Client: How can a nanobody grip a site where greasy side chains lie among charged ones? My target is a rhodanese-related sulfurtransferase from Burkholderiaceae.

Target sequence: MIDSLTALQRWYESRCDGVWEHAHGIEVVTLDNPGWKVKLDGATSGKVIDLSIERNESDWISVRATSAEFTGYGGPGNLQELLLLAVEWIDWRATNDEGQSDR

Starting nanobody: EVQLVESGGGLVQPGGSLTLSCAASGFHIIIFTMAWYRQAPGKKRELVAGVDYGGSTEYMDSVKGRFTISRDNAKNSVYLQMNSLRAEDTAVYYCAAEGLINPDREYWGQGTLVTVSS

The predicted pose of the binder on its target:
């Protein structure tokens, strides 16, 4: 079993080619709301997502994603959940081939 | 390795109760829709109860008010409380998981037998 941190690290490493990493990557930051923001960009085949869940004041998730960019927000205890969602997003493969050549 | 392992099945009299458990390993159920299916001999597999990522539940009509699905994300487990059991509930019960974002991530347990006999 690969945890979400290892999966994200492997994804980043696999993307680095001397060019891609100058404009793309992973951002994990704290918010004053309080909470977390997790952003990934530079993918080619991610699923479009519009997701909002509120379980309570400190336990909530808001994710917006395109095929190329994932942006997730959550409460102070939601970091692992955001990272898990991001891993699922980078592993997305559409049935009609996400192999669009756009690198 | 990804696994879903059901337990709690057995022989019970009509009107009795059972609790089925489903323990997940190799993935985190918190980002999955979880469900219980059942299959009786000679019948197709049917959805019994489901609980989605946000905690909303659904049930097949014949089990509403008798069965309760629940999830415990901290224990990585899903449960089915079955009350007022009937002979027609006799089946192999399967735990299933479907990824919210990537529905190709679909996992199934091996099943646990529930027999309701008079």
């Amino acid at each position: 079993m690969i945890d979400s941190l290892t999966a994200l690290q492997r994804w980043y490493e696999s993307r680095c080619d001397g060019v891609w990493e100058h404009a793309h990557g992973i951002e994990v930051v704290t918010l004053d709301n309080p909470g977390w923001k997790v952003k990934l960009d530079g993918a080619t085949s991610g699923k479009v997502i519009d997701l909002s869940i509120e379980r309570n004041e400190s336990d909530w998730i808001s994710v917006r994603a395109t095929s190329a960019e994932f942006t997730g927000y959550g409460g102070p205890g939601n970091l692992q959940e955001l990272l898990l969602l991001a891993v699922e997003w980078i592993d997305w493969r559409a049935t009609n081939d996400e192999g669009q050549s756009d690198r | 390795e990804v696994q879903l392992v059901e337990s709690g099945g057995g022989l019970v009299q009509p009107g009795g109760s059972l609790t089925l458990s489903c323990a997940a390993s190799g993935f985190h159920i918190i980002i999955f829709t979880m469900a219980w299916y059942r299959q009786a001999p000679g019948k197709k597999r049917e959805l019994v109860a489901g609980v989605d990522y946000g905690g909303s539940t659904e049930y097949m009509d014949s089990v509403k008010g008798r069965f309760t699905i629940s999830r415990d994300n901290a224990k990585n487990s899903v449960y089915l409380q079955m009350n007022s059991l009937r002979a027609e509930d006799t089946a192999v019960y399967y735990c299933a998981a479907e990824g919210l974002i990537n529905p190709d991530r679909e996992y199934w347990g091996q099943g646990t037998l529930v027999t309701v006999s008079s």

Consultant: It has to cover the hydrocarbon while leaving the charges water or a partner. Initially, His28, Ile30 and Ile31 in the binder's CDR1 loop rest on the target's helical Glu81, Leu84, Leu85 and Glu88. CDR2 Tyr53 covers target strand residues Leu51 and Ile53. CDR3 Ile101 reaches between strand and helix, and nearby Arg105 pairs with target Glu88.

Structures and outcomes here are all computed, with no measured affinities behind them. Numbering is sequential along each chain, not by an antibody scheme. Substitutions are always in the binder and are compared with the parent, the best design so far.

Client: What does T33R/I101F do in round 1?

Consultant: It scores level with the parent and is not kept. Phe101 retains the isoleucine's packing partners, adds target Trp89, and trades a backbone hydrogen bond to target Lys47 for one to Trp92. Binder position 33 has no lasting contact either way.

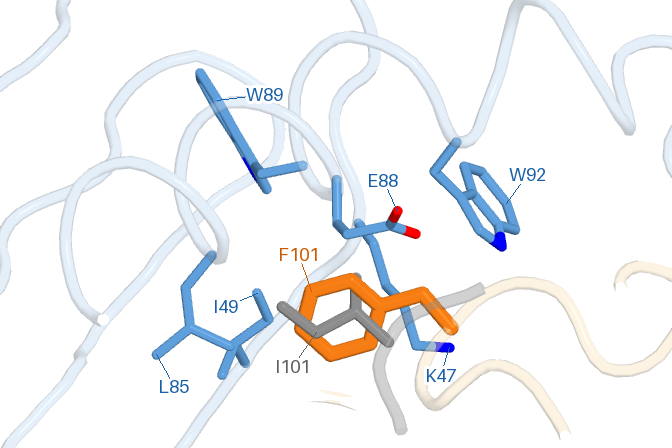
I101F beside target Lys47, Leu85, Trp89 and Trp92, with the old side chain gray, the new one orange and target residues blue. Throughout, dashed lines are the polar contacts of just the one model drawn; some don't hold up in repeat predictions, and the text doesn't count them.

Client: And G54L/L100I in round 2?

Consultant: Computed binding goes down. In the parent, Gly54 grazes target Ile53 and Leu100 leans on target Leu51. The variant cannot be placed reliably, so crowding where the glycine was is only one possible cause.

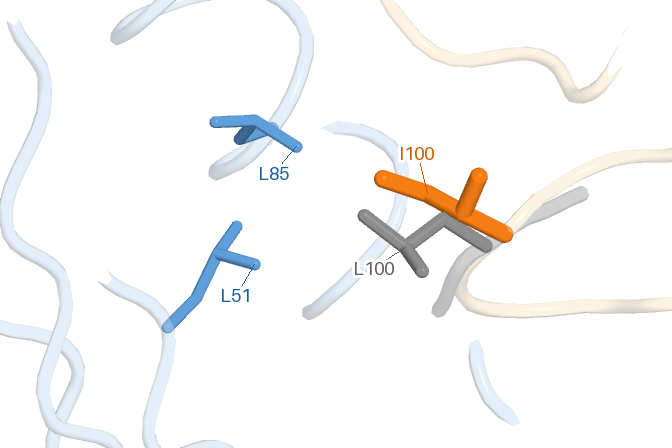
L100I with target Leu51 and Leu85.

Client: Round 3 exchanges one positive residue for another, R105K.

Consultant: It scores above the parent and replaces it. Lys105 keeps the arginine's packing and salt bridge with target Glu88 and adds a bridge to target Asp91. Binder Asn102 also gains hydrogen bonds to that glutamate's side chain and backbone. The more compact charged group may fit this acidic patch better.

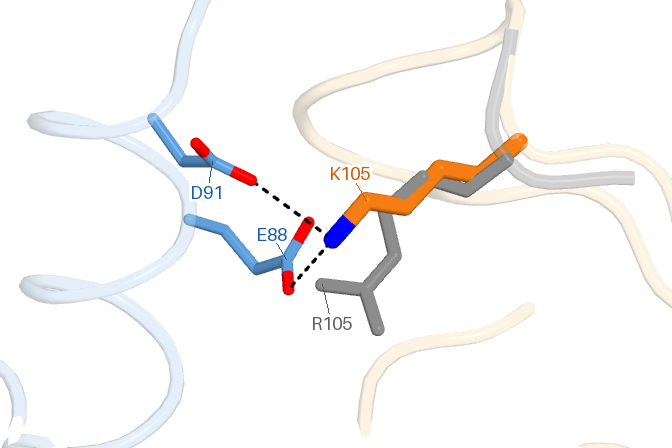
R105K with target Glu88 and Asp91.

Client: What about E98R/L100V in round 4?

Consultant: Computed binding goes up, and both substitutions carry forward. Val100 touches target Leu51 as the leucine did, while binder position 98 reverses charge without finding a steady partner. Elsewhere, binder Tyr53 gains a backbone hydrogen bond to target Arg55. The loops may have resettled, but neither substitution can be credited alone.

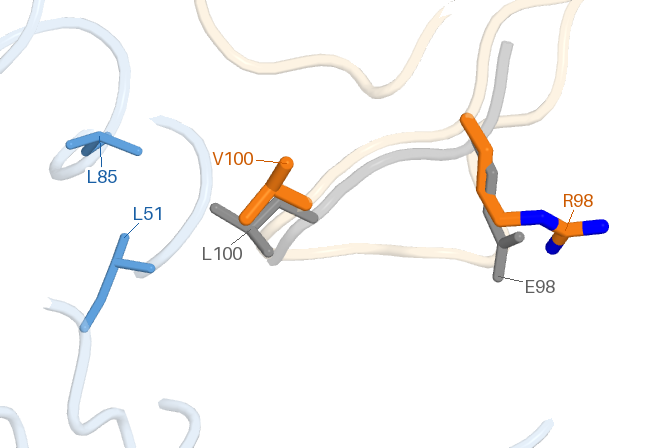
E98R/L100V with target Leu51 and Leu85.

Client: Round 5 lengthens an acidic side chain with D104E.

Consultant: The prediction is essentially unchanged, so the parent stays. Asp104 has no regular partner, and the glutamate only brushes target Thr95, Asn96 and Gln100, apparently too lightly to matter.

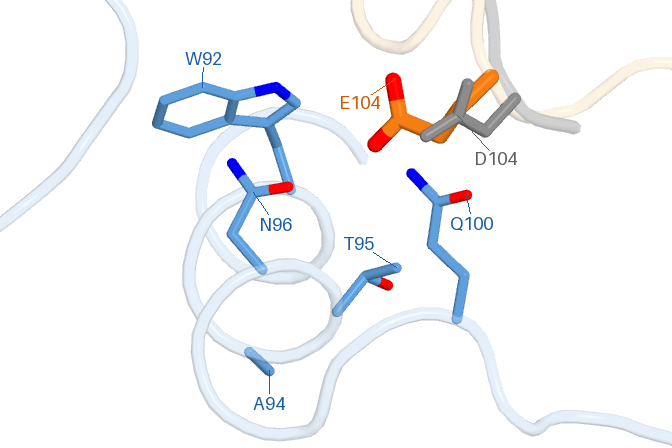
D104E near target Thr95, Asn96 and Gln100.

Client: How does I31L/I101F fare in round 6?

Consultant: It scores far below the parent. The binder's Ile31 lies against target Leu84, Leu85 and Glu88, and its Ile101 against target Ile49, Leu85 and Glu88. Both replacements are hydrophobic, yet no dependable arrangement emerges, suggesting that shape matters here too.

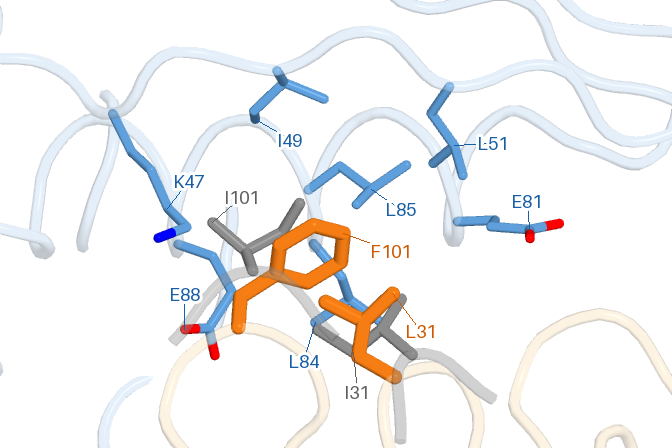
I31L/I101F with target Ile49, Leu84, Leu85 and Glu88.

Client: Round 7 is Y53P/I101L.

Consultant: Computed binding drops sharply, and the model cannot settle on a placement. The parent's Tyr53 covers target Leu51 and Ile53 and hydrogen-bonds to target Glu81 and Arg55. Proline lacks the aromatic ring, hydroxyl and backbone NH, while leucine branches differently from binder Ile101. Either change could be responsible.

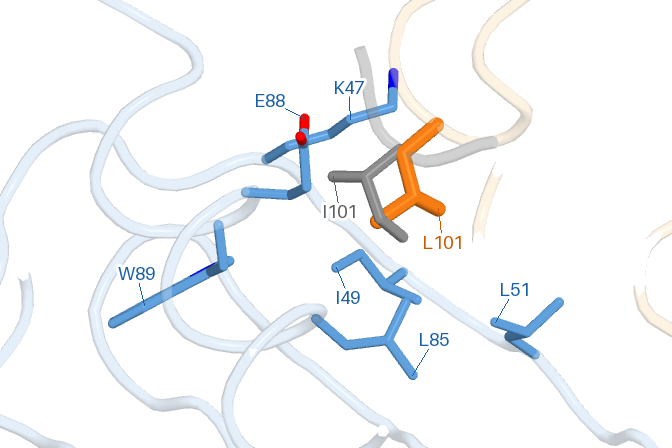
I101L with target Lys47, Ile49, Leu85 and Glu88.

Client: What happens with Y53R alone in round 8?

Consultant: That scores far below the parent. Arg53 keeps the backbone bond and forms a salt bridge with target Glu81, but loses contact with target Leu51 and brings positive charge close to target Arg55. Repulsion and reduced packing probably outweigh the new ion pair.

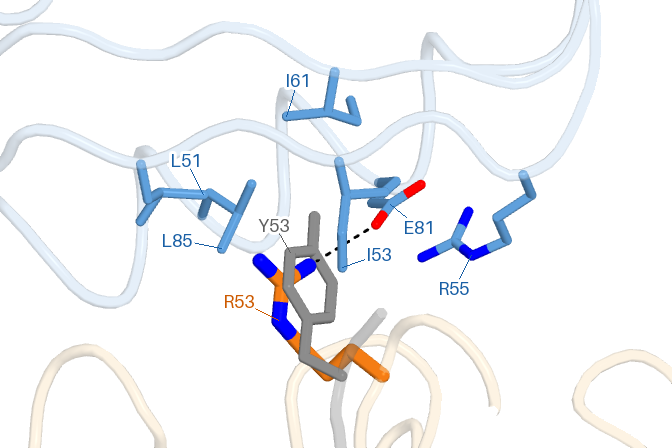
Y53R with target Leu51, Ile53, Arg55 and Glu81.

Client: And I101F alone in round 9?

Consultant: Computed binding goes down steeply. The isoleucine's fit against target Ile49, Leu85 and Glu88, with its backbone bond to Lys47, gives way to an uncertain placement. Since round 1 tolerates phenylalanine alongside T33R on the starting design, room for the ring seems to depend on the surrounding sequence.

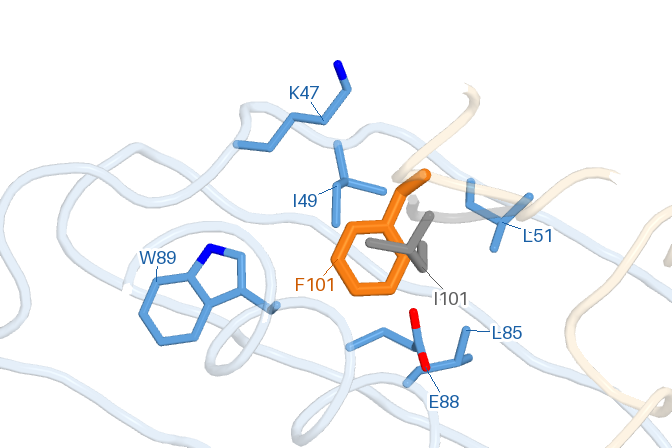
I101F with target Lys47, Ile49, Leu85 and Glu88.

Client: Round 10 brings G26F/Y53V.

Consultant: It scores about even with the parent, which remains. Binder position 26 skims target Met1 before and after. Val53 gives up target Leu51 and Glu81 but keeps the contact with target Ile53 and the backbone bond to Arg55. Unless Phe26 compensates, this suggests that arginine's trouble in round 8 owes more to charge than to lost packing.

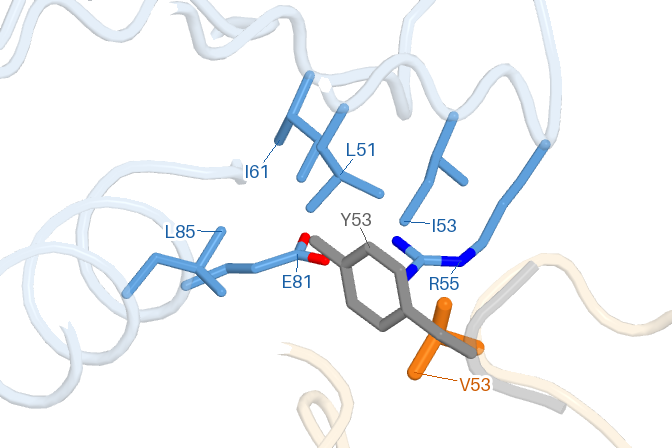
Y53V with target Leu51, Ile53, Arg55 and Glu81.

Client: What of I30E/Y53V in round 11?

Consultant: This pair lands far below the parent, with no trustworthy structure. Binder Ile30 normally rests on target Glu81, so a glutamate there would put like charges together. Given the valine's showing in round 10, I30E is the likelier cause, though it is not isolated.

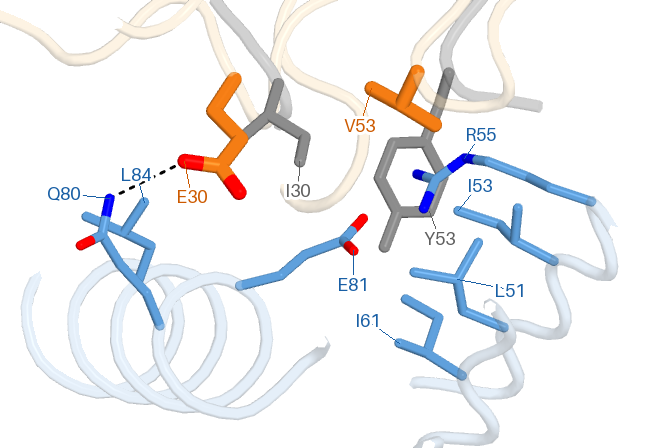
I30E/Y53V with target Ile53, Arg55, Glu81 and Leu84.

Client: Round 12 combines I31T/Y53W.

Consultant: Computed binding falls. Trp53 retains the tyrosine's hydrogen bonds and extends to target Ile61 and Leu85, though it stops packing against Glu81. Thr31 still meets target Leu84 and Leu85 but loses Glu88. A small polar residue may suit those leucines poorly, but the larger ring could also carry a cost.

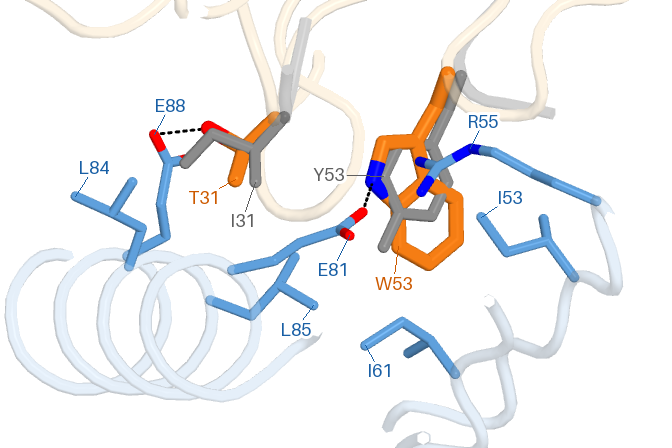
I31T/Y53W with target Ile61, Glu81, Leu84, Leu85 and Glu88.

Client: And I30T/Y53R in round 13?

Consultant: It scores far below the parent. Both original side chains lie against target Glu81, and their replacements have no reliable position. Y53R causes a large drop by itself, so this says little about the threonine.

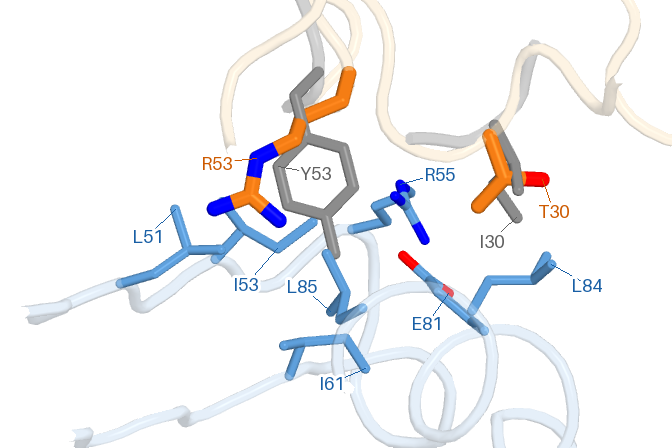
I30T/Y53R laid onto the parent's pose, with target Ile53, Arg55, Glu81 and Leu84.

Client: What does T33D/D104E do in round 14?

Consultant: Computed binding rises, making this the new parent. Glu104 now settles against target Asn96, where the aspartate had no stable contact. Binder position 33 still has no steady partner. Because D104E alone is neutral on the same parent, T33D appears to contribute, by itself or in combination, but the contacts do not show how.

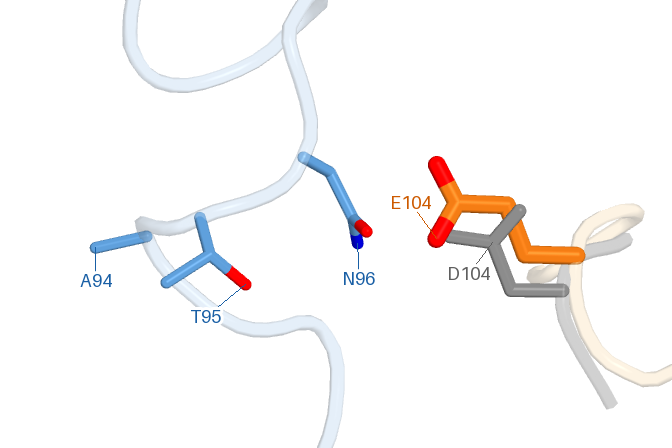
D104E with target Ala94, Thr95 and Asn96.

Client: Round 15 is I30K/G54Y.

Consultant: The variant scores far below the parent and has no convincing placement. Lysine might have paired with target Glu81, which binder Ile30 touches. However, it replaces a hydrophobic group, and tyrosine adds bulk where binder Gly54 skirts target Ile53 and Arg55. Their effects cannot be separated.

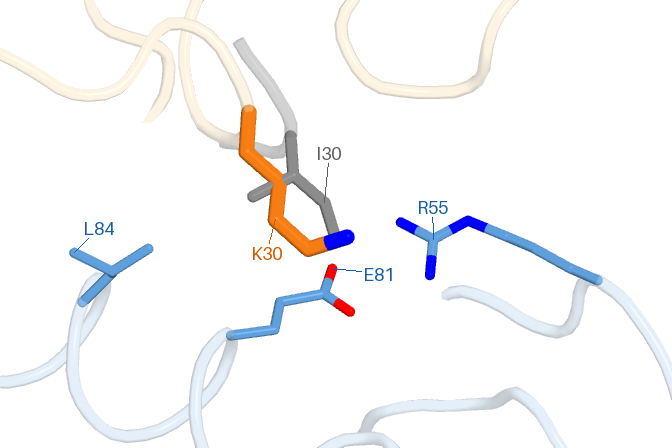
I30K with target Arg55, Glu81 and Leu84.

Client: How about G54Q/K105Y in round 16?

Consultant: Computed binding goes down a long way. Tyrosine cannot reproduce the salt bridge from binder Lys105 to target Glu88, and glutamine may crowd the glycine's position. Both are inferences, since the new contacts are unresolved.

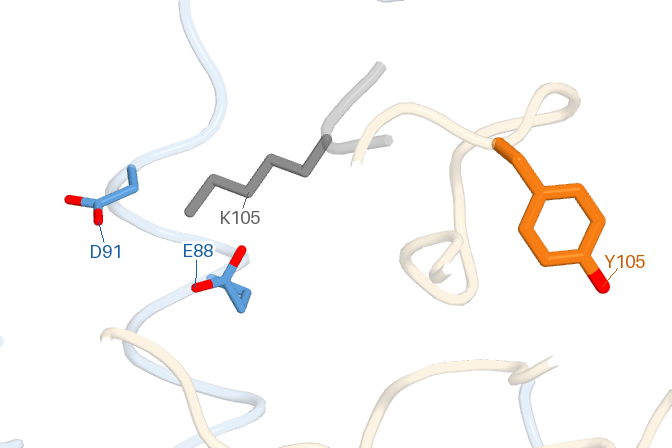
K105Y laid onto the parent's pose, with target Glu88 and Asp91.

Client: Round 17 changes CDR3 with I101W/K105I.

Consultant: It comes out far below the parent, without a credible docked structure. Tryptophan may be too large for the isoleucine's place beside target Ile49 and Leu85, and K105I removes the charge that pairs with target Glu88.

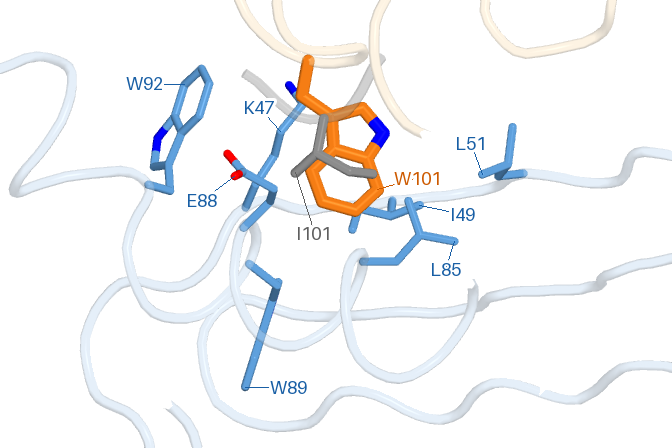
I101W with target Ile49, Leu85, Glu88 and Trp89.

Client: And F27K/G54I in round 18?

Consultant: Computed binding declines heavily. Whereas binder Phe27 only brushes target Met1, Lys27 forms a salt bridge with target Glu88, and Ile54 makes fuller contact with target Ile53 than glycine does. Meanwhile, binder Lys105 loses its packing and bridge with target Glu88. The new lysine may displace an established partner, though the glycine change could share the blame.

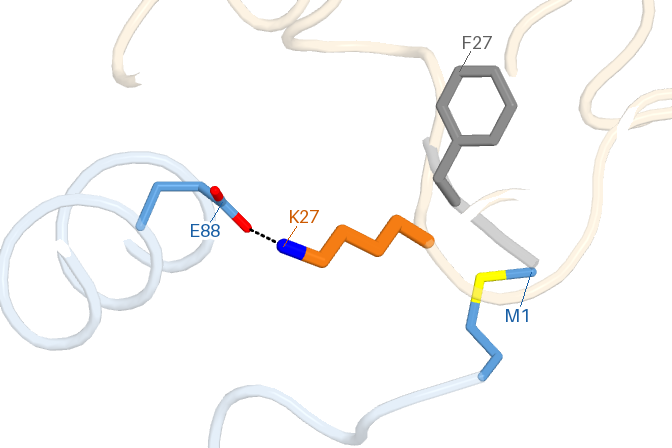
F27K with target Met1 and Glu88.

Client: Which design is best overall?

Consultant: The one from round 14, carrying T33D/E98R/L100V/D104E/R105K. It scores far above the start, with moderate confidence in its predicted interface.

Final sequence: EVQLVESGGGLVQPGGSLTLSCAASGFHIIIFDMAWYRQAPGKKRELVAGVDYGGSTEYMDSVKGRFTISRDNAKNSVYLQMNSLRAEDTAVYYCAARGVINPEKEYWGQGTLVTVSS

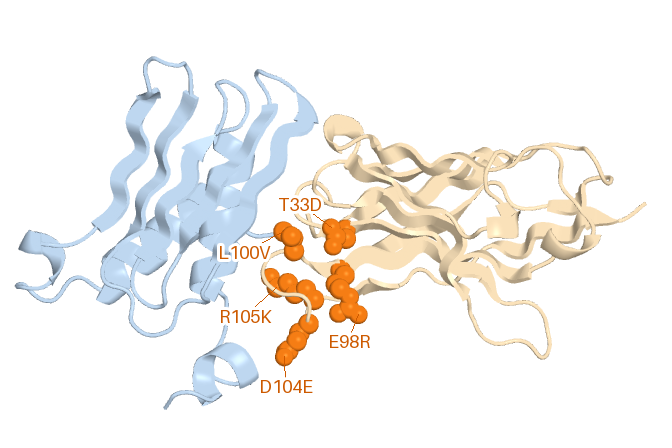
The whole final complex, with the target pale blue, the binder pale orange and side chains that differ from the start as orange spheres.

Client: So what does this target want from a binder?

Consultant: The predictions favor a closely fitted hydrophobic center. That means binder Ile30 and Ile31 along the target helix, and binder Ile101 against target Ile49, Leu85 and Glu88, with its backbone bonded to Lys47. Binder position 53 suits an uncharged residue that covers target Ile53 and preserves the backbone bond to Arg55. Tyrosine also bonds to target Glu81, although valine is tolerated alongside G26F.

Around that center, they favor binder Lys105 and Asn102 as polar partners for target Glu88. They also favor the binder pairs Arg98 with Val100 and Asp33 with Glu104, for reasons the contacts only partly reveal.

They argue against arginine at binder position 53 and, in the improved background, phenylalanine at 101. More tentatively, because the evidence comes from paired substitutions, they discourage polar residues at binder positions 30 and 31, bulk in place of Gly54, and either removing Lys105's charge or giving it a rival for target Glu88.